# Sequence Variation in a Helical Minibinder Against a Flaumdravirus DNA/RNA-Binding Protein

The target was a DNA/RNA-binding protein from Flaumdravirus; the sequence shown may be one domain of it. The binder was a 67-residue helical minibinder.

Target sequence: MKSKIHGVGINDCTYEAYKGKNCICPYFHAWKGLLSRHIAKGVPVAEEWLTFSTFKGWMETQDWEGKELDKDLLGHYTIGYTPATCCFLPKEVNIFMQDRRKSKSGLPIGVSMSRQGKFKAYADSFGVGNYLGTFNTKEEAHNSWRLFKNTHAHKLADRLESEGYSQIVCNGLRTKYNGESYEPLQML

Starting binder sequence: DEVRRLIREIIRVLKRIEKEKDPDEIERLKDELRELLFRLFQKSTDGEIIFRIIQLYKEVIDAKRNQ

All structures and effects described here were computed from models and interface scores; none was measured at the bench.

## The binding site and the starting contacts

The site on the target combined helical residues (E47, I168, N171, G172, T175, K176) with loops around P44–A46, L74–A84 and E180–L188. It was largely nonpolar near P44, V45, A46 and I79, with polar and acidic groups around it.

Two binder helices met this surface. On helix 2, F38 lay against target residues P44, V45, A46 and T82, and F41 against I79, T82, A84 and T85. R34 contacted T78, while Q42 touched A46 and hydrogen-bonded to the backbone of E47. On helix 3, F51 contacted N171, I54 met L74 and G75, Y57 packed on H76 and hydrogen-bonded to T78, and K58 also packed on H76.

Each variant was compared with the parent sequence, which was at first the starting design. A variant became the new parent only when it was predicted to improve binding.

## Helix 3 beside target residues H76 and T175

The first variant was E35R + I54M. Binder residue E35, on helix 2, had no steady target contact, whereas I54 packed on target L74 and G75. The computed call was better than the parent sequence, and both mutations were carried forward. R35 still touched nothing steadily, but M54 now reached target H76 and I79. The pose also shifted: Q55 and K58 gained hydrogen bonds to T175, the latter to its backbone, while Y57 lost its packing on H76. Methionine's longer, flexible side chain may have helped, although the two mutations were not separated.

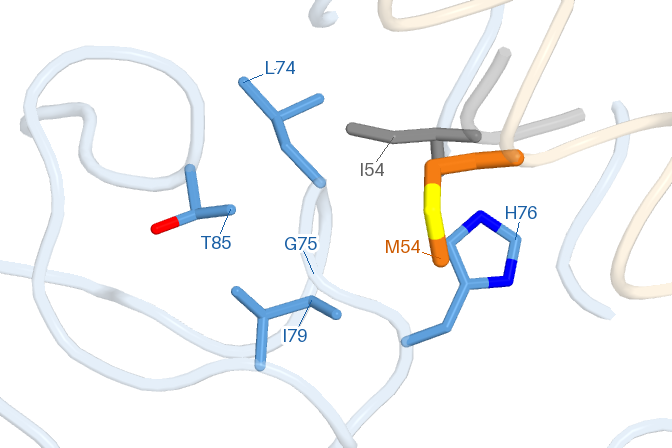
Close-up of I54M, with the old side chain in gray, the new one in orange and target residues L74, G75, H76, I79 and T85 in blue. These views use one predicted model apiece and draw its polar contacts as dashes; the text counts only contacts that most of the models share.

The next variant, E48F + Q55I, also changed helix 3. Binder E48 only grazed target I168, while Q55 packed on T175 and hydrogen-bonded to it. Carrying E48F + Q55I, the binder was predicted to bind worse than the parent sequence, which was retained. F48 made no more of I168 than E48 had, and I55 kept only a slight contact with T175. Isoleucine's side chain cannot hydrogen-bond, which probably contributed.

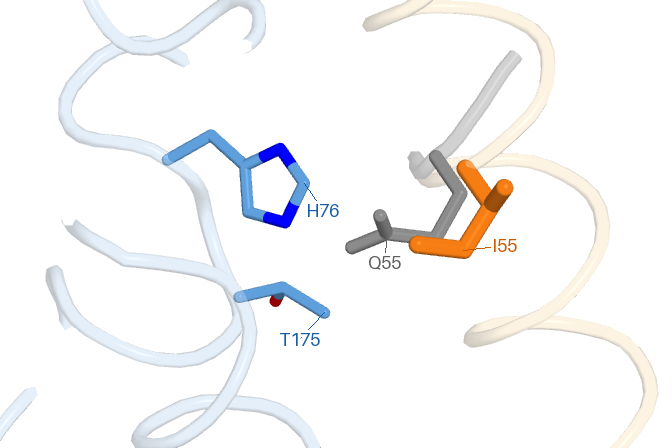
Close-up of Q55I with target residues H76 and T175.

D62N replaced an acidic residue near the end of helix 3 that had no steady target contact. Predicted binding was unchanged relative to the parent sequence, which stayed in place. N62 made no steady contact either, so the removal of one negative charge here appeared to matter little.

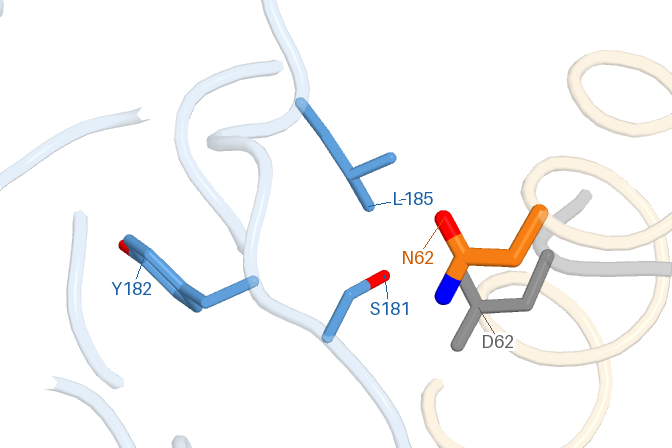
Close-up of D62N with target residues S181, Y182 and L185.

## The aromatic and polar residues of helix 2, with partners on helix 3

F41W + F51Y altered two aromatic residues. F41 packed on target I79, T82, A84 and T85, and F51 on I168 and N171. The verdict was strongly destabilizing for predicted binding, and the parent sequence was kept. The model gave no reliable placement for the variant, so its new contacts could not be read. Both replacements were aromatic but larger or more polar than phenylalanine, and a poor fit is one possible reason; the pair does not show which mutation was responsible.

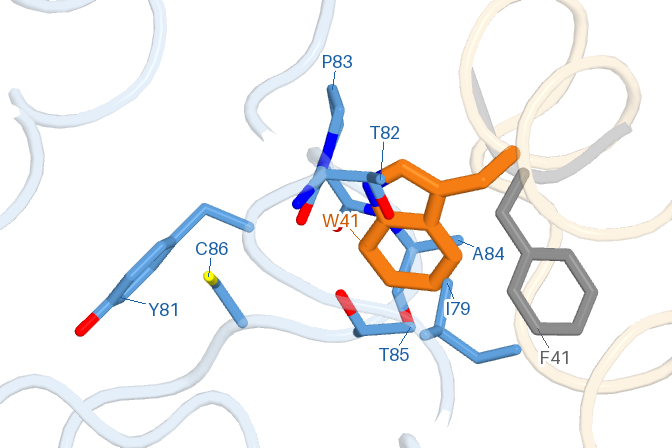
Close-up of F41W, laid onto the parent's pose, with target residues I79, Y81, T82, P83, A84, T85 and C86.

R34Y + Q55L changed one polar residue on each helix. R34 packed on target T78, and Q55 both packed on and hydrogen-bonded to T175. From what the model says, R34Y + Q55L likely diminished binding by a wide margin, and the parent was unchanged. Again the binding pose was too uncertain to interpret. The variant removed a positive charge and a hydrogen-bonding side chain together, and either loss could have contributed.

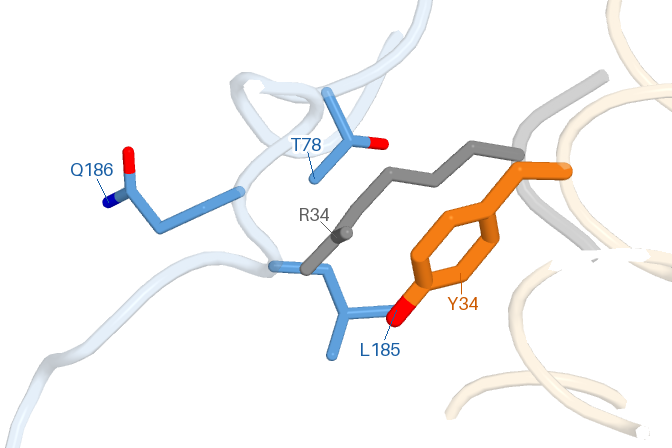
Close-up of R34Y with target residues T78, L185 and Q186.

In F38K + Q55H, the helix 2 residue F38 packed on target P44, V45, A46, I79 and T82, while Q55 held the same T175 contacts as before. The computed call was far worse than the parent sequence, which remained the reference. No trustworthy pose emerged. A charged lysine was probably ill suited to this mostly nonpolar patch, though Q55H may have added to the effect.

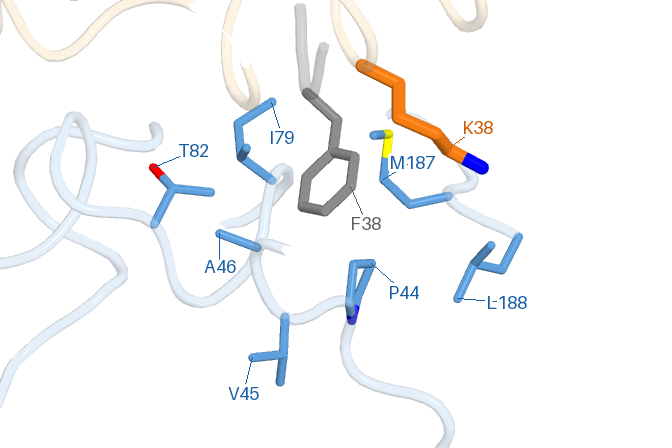
Close-up of F38K with target residues P44, V45, A46, I79, T82, M187 and L188.

## F51 opposite target residues I168 and N171

F51L + Q55S shortened two neighboring contacts on helix 3: F51 with target I168 and N171, and Q55 with T175. Carrying F51L + Q55S, the binder was predicted to bind worse than the parent sequence, and neither mutation was kept. L51 still packed on I168 but no longer on N171, and S55 had no steady contact. The smaller side chains probably covered less of the target, but their shares could not be divided.

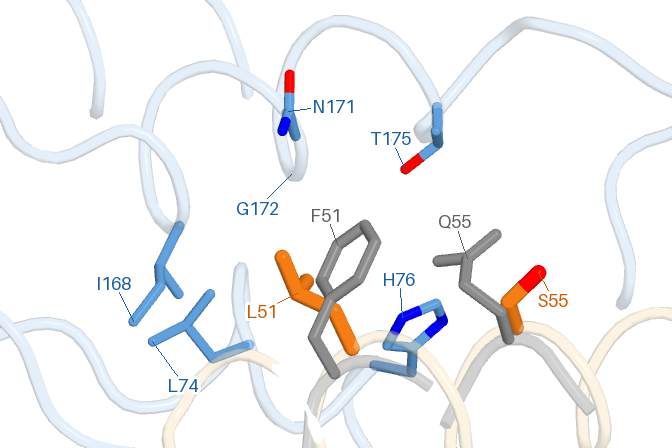
Close-up of F51L and Q55S with target residues L74, H76, I168, N171, G172 and T175.

F51N tested this position alone, replacing the same phenylalanine and its contacts with target I168 and N171. Predicted binding was weakened relative to the parent sequence, which was retained. N51 made no steady target contact, and the unmutated Q55 also lost its contacts with T175. A small polar side chain probably could not replace the nonpolar aromatic ring.

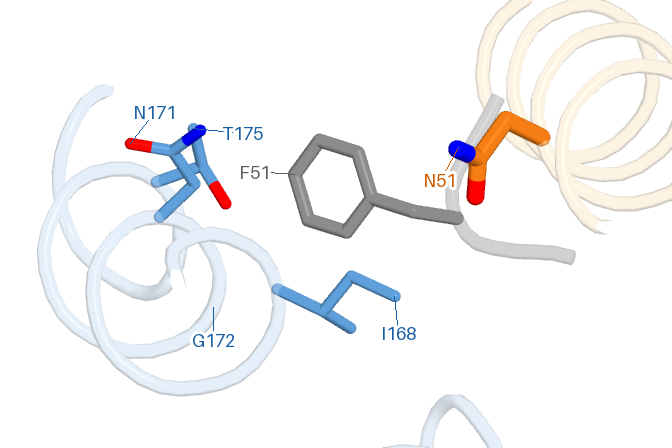
Close-up of F51N with target residues I168, N171, G172 and T175.

## Helix 3 from I50 to K58

I50V made a small change to a residue that packed on target A84. The verdict was stabilizing for predicted binding, and V50 entered the parent sequence. V50 packed on A84 just as I50 had, so the listed contacts do not explain the gain.

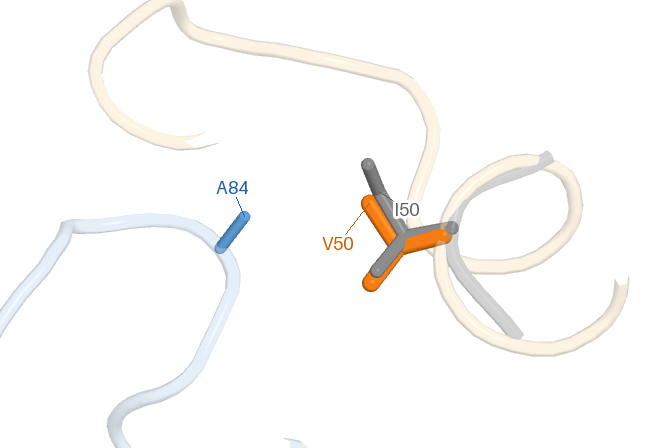
Close-up of I50V with target residue A84.

K58R exchanged one positively charged residue for another. K58 packed on target H76 and hydrogen-bonded to the backbone of T175. From what the model says, K58R likely had no effect on binding, and K58 was kept. R58 preserved those contacts and added hydrogen bonds to the backbone of K176 and to N178, while F38 gained packing on I79. The extra contacts brought no predicted advantage; the retained positive charge may explain why the swap was tolerated.

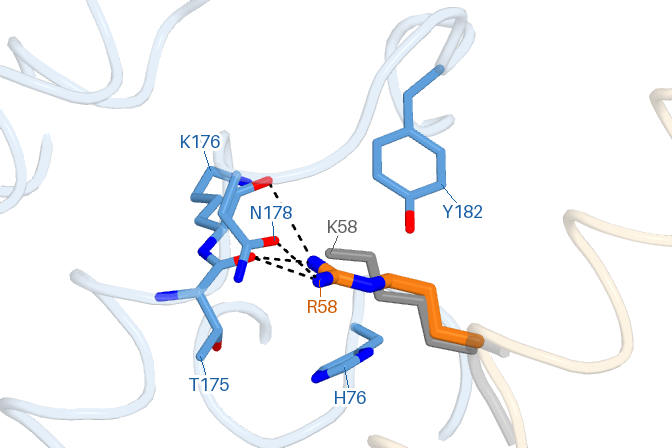
Close-up of K58R with target residues H76, T175, K176, N178 and Y182.

Q55Y addressed position 55 by itself. In this parent, Q55 hydrogen-bonded to target T175. The computed call was no difference from the parent sequence, and Q55 stayed. Y55 packed on T175 instead of hydrogen-bonding to it, so the larger aromatic surface may have compensated for the lost bond.

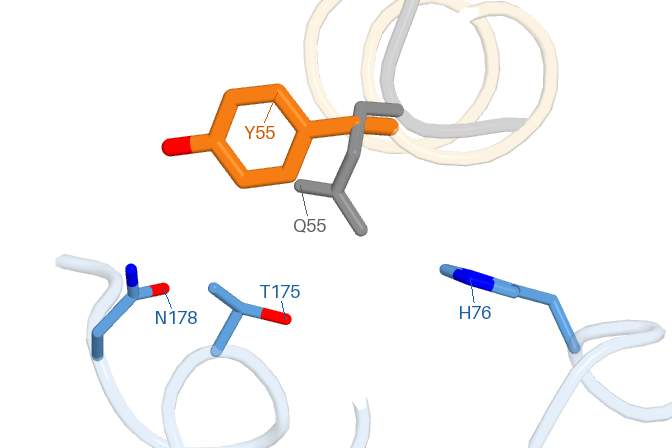
Close-up of Q55Y with target residues H76, T175 and N178.

## Q42 near target E47, and the outer part of helix 3

Q42R placed a positive charge on helix 2, where Q42 packed on target A46 and hydrogen-bonded to the backbone of E47. Carrying Q42R, the binder was predicted to bind worse than the parent sequence, so Q42 was retained. R42 still packed on A46 and formed salt bridges with target E47 and E48. These contacts look favorable and do not explain the loss.

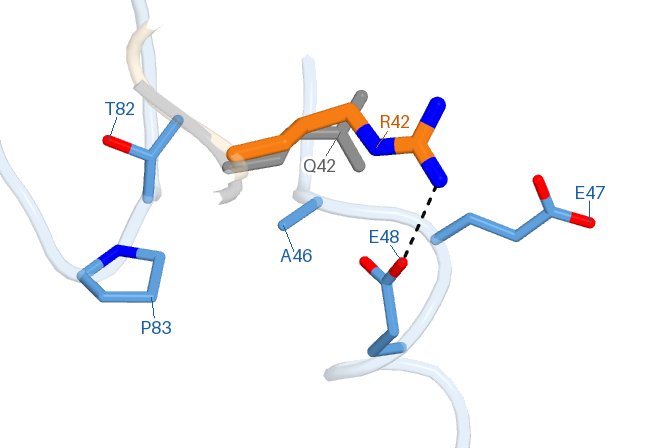
Close-up of Q42R with target residues A46, E47, E48, T82 and P83.

K58R + I61K returned to helix 3. K58 had its contacts with target H76 and T175, while I61 had no steady contact. Predicted binding was severely weakened relative to the parent sequence, which was left as it was. R58 kept the lysine's contacts and added a hydrogen bond to N178; K61 touched nothing steadily, and Y57 lost its hydrogen bond to T78. Since K58R alone had been neutral, suspicion falls on I61K, perhaps because it put a charge in place of a nonpolar side chain, though an effect of the combination remains possible.

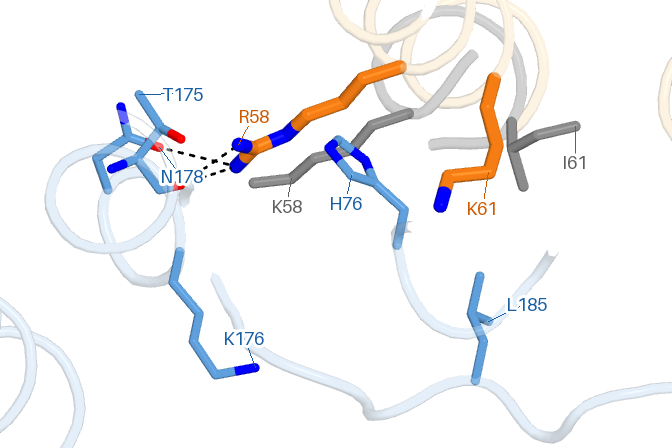
Close-up of K58R and I61K with target residues H76, T175, K176, N178 and L185.

Q42T + F51V reduced the size of one residue on each helix: Q42, with its contacts to target A46 and E47, and F51, with its contacts to I168 and N171. The verdict was destabilizing for predicted binding, and the parent was retained. T42 packed on A46 and T82 but lost the bond to E47, and V51 kept only I168. F38 also exchanged A46 for I79. The loss of aromatic surface at position 51 probably contributed, but the pair leaves the effect of Q42T unresolved.

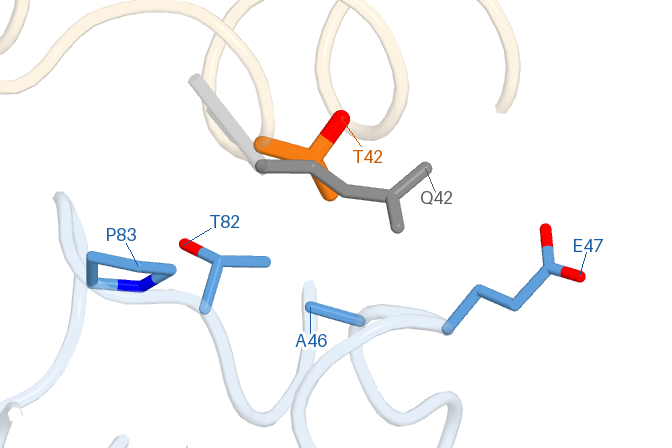
Close-up of Q42T with target residues A46, E47, T82 and P83.

## Y57 and the end of helix 3

P23K + Y57F combined a mutation on helix 2, at a residue without steady target contact, with one on helix 3, where Y57 packed on and hydrogen-bonded to target T78. From what the model says, P23K + Y57F likely enhanced binding, and both mutations joined the parent sequence. K23 remained free of steady contact. F57 gave up T78 and packed on L185, I61 also packed on L185, and R65 hydrogen-bonded to the backbone of E183. The less polar phenylalanine probably suited L185 better, but the contribution of P23K is unknown.

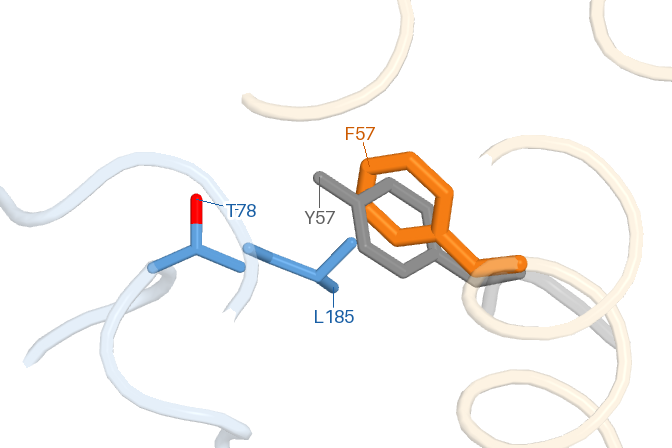
Close-up of Y57F with target residues T78 and L185.

## The complete interface

The final design carried P23K, E35R, I50V, I54M and Y57F. It was predicted to bind far better than the starting design, with a confidently modelled interface.

Final binder sequence: DEVRRLIREIIRVLKRIEKEKDKDEIERLKDELRRLLFRLFQKSTDGEIVFRIMQLFKEVIDAKRNQ

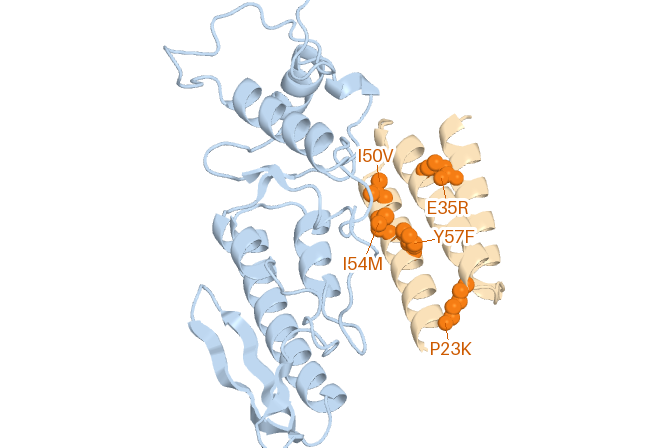
The whole final complex, with the target in pale blue, the binder in pale orange and the side chains that differ from the start as orange spheres.

## What this target wants from a binder

The predictions favored a nonpolar core flanked by selected polar contacts. In the final model, F38 covered target P44, V45, A46 and T82, while F41 covered I79, T82, A84 and T85. Keeping phenylalanine at both positions was the safer choice, although their replacements were tested only in pairs. The evidence was firmer at position 51: asparagine alone was predicted to weaken binding, and every variant with tyrosine, leucine or valine there also fared worse.

Smaller adjustments on helix 3 could help. Valine at position 50 was favored on its own, while methionine at 54 and phenylalanine at 57 appeared only in favorable pairs. I61 was best left nonpolar, since it met L185 in the final model and its change to lysine accompanied a large predicted loss.

Among the polar positions, Q42 suited the area near A46 and E47, and even an arginine that formed salt bridges was predicted to be worse. A positive charge at 58 fit beside H76 and T175, with lysine and arginine equivalent when exchanged alone. Position 55 accepted glutamine or tyrosine against T175; isoleucine, leucine, histidine and serine occurred only in weakened pairs, so their own effects remain uncertain. R34, which contacted T78 and Q186 in the final model, was also worth keeping, with the same caution.

The predictions therefore advised against putting charge into the nonpolar patch, trimming F51, or judging a mutation by its number of contacts alone.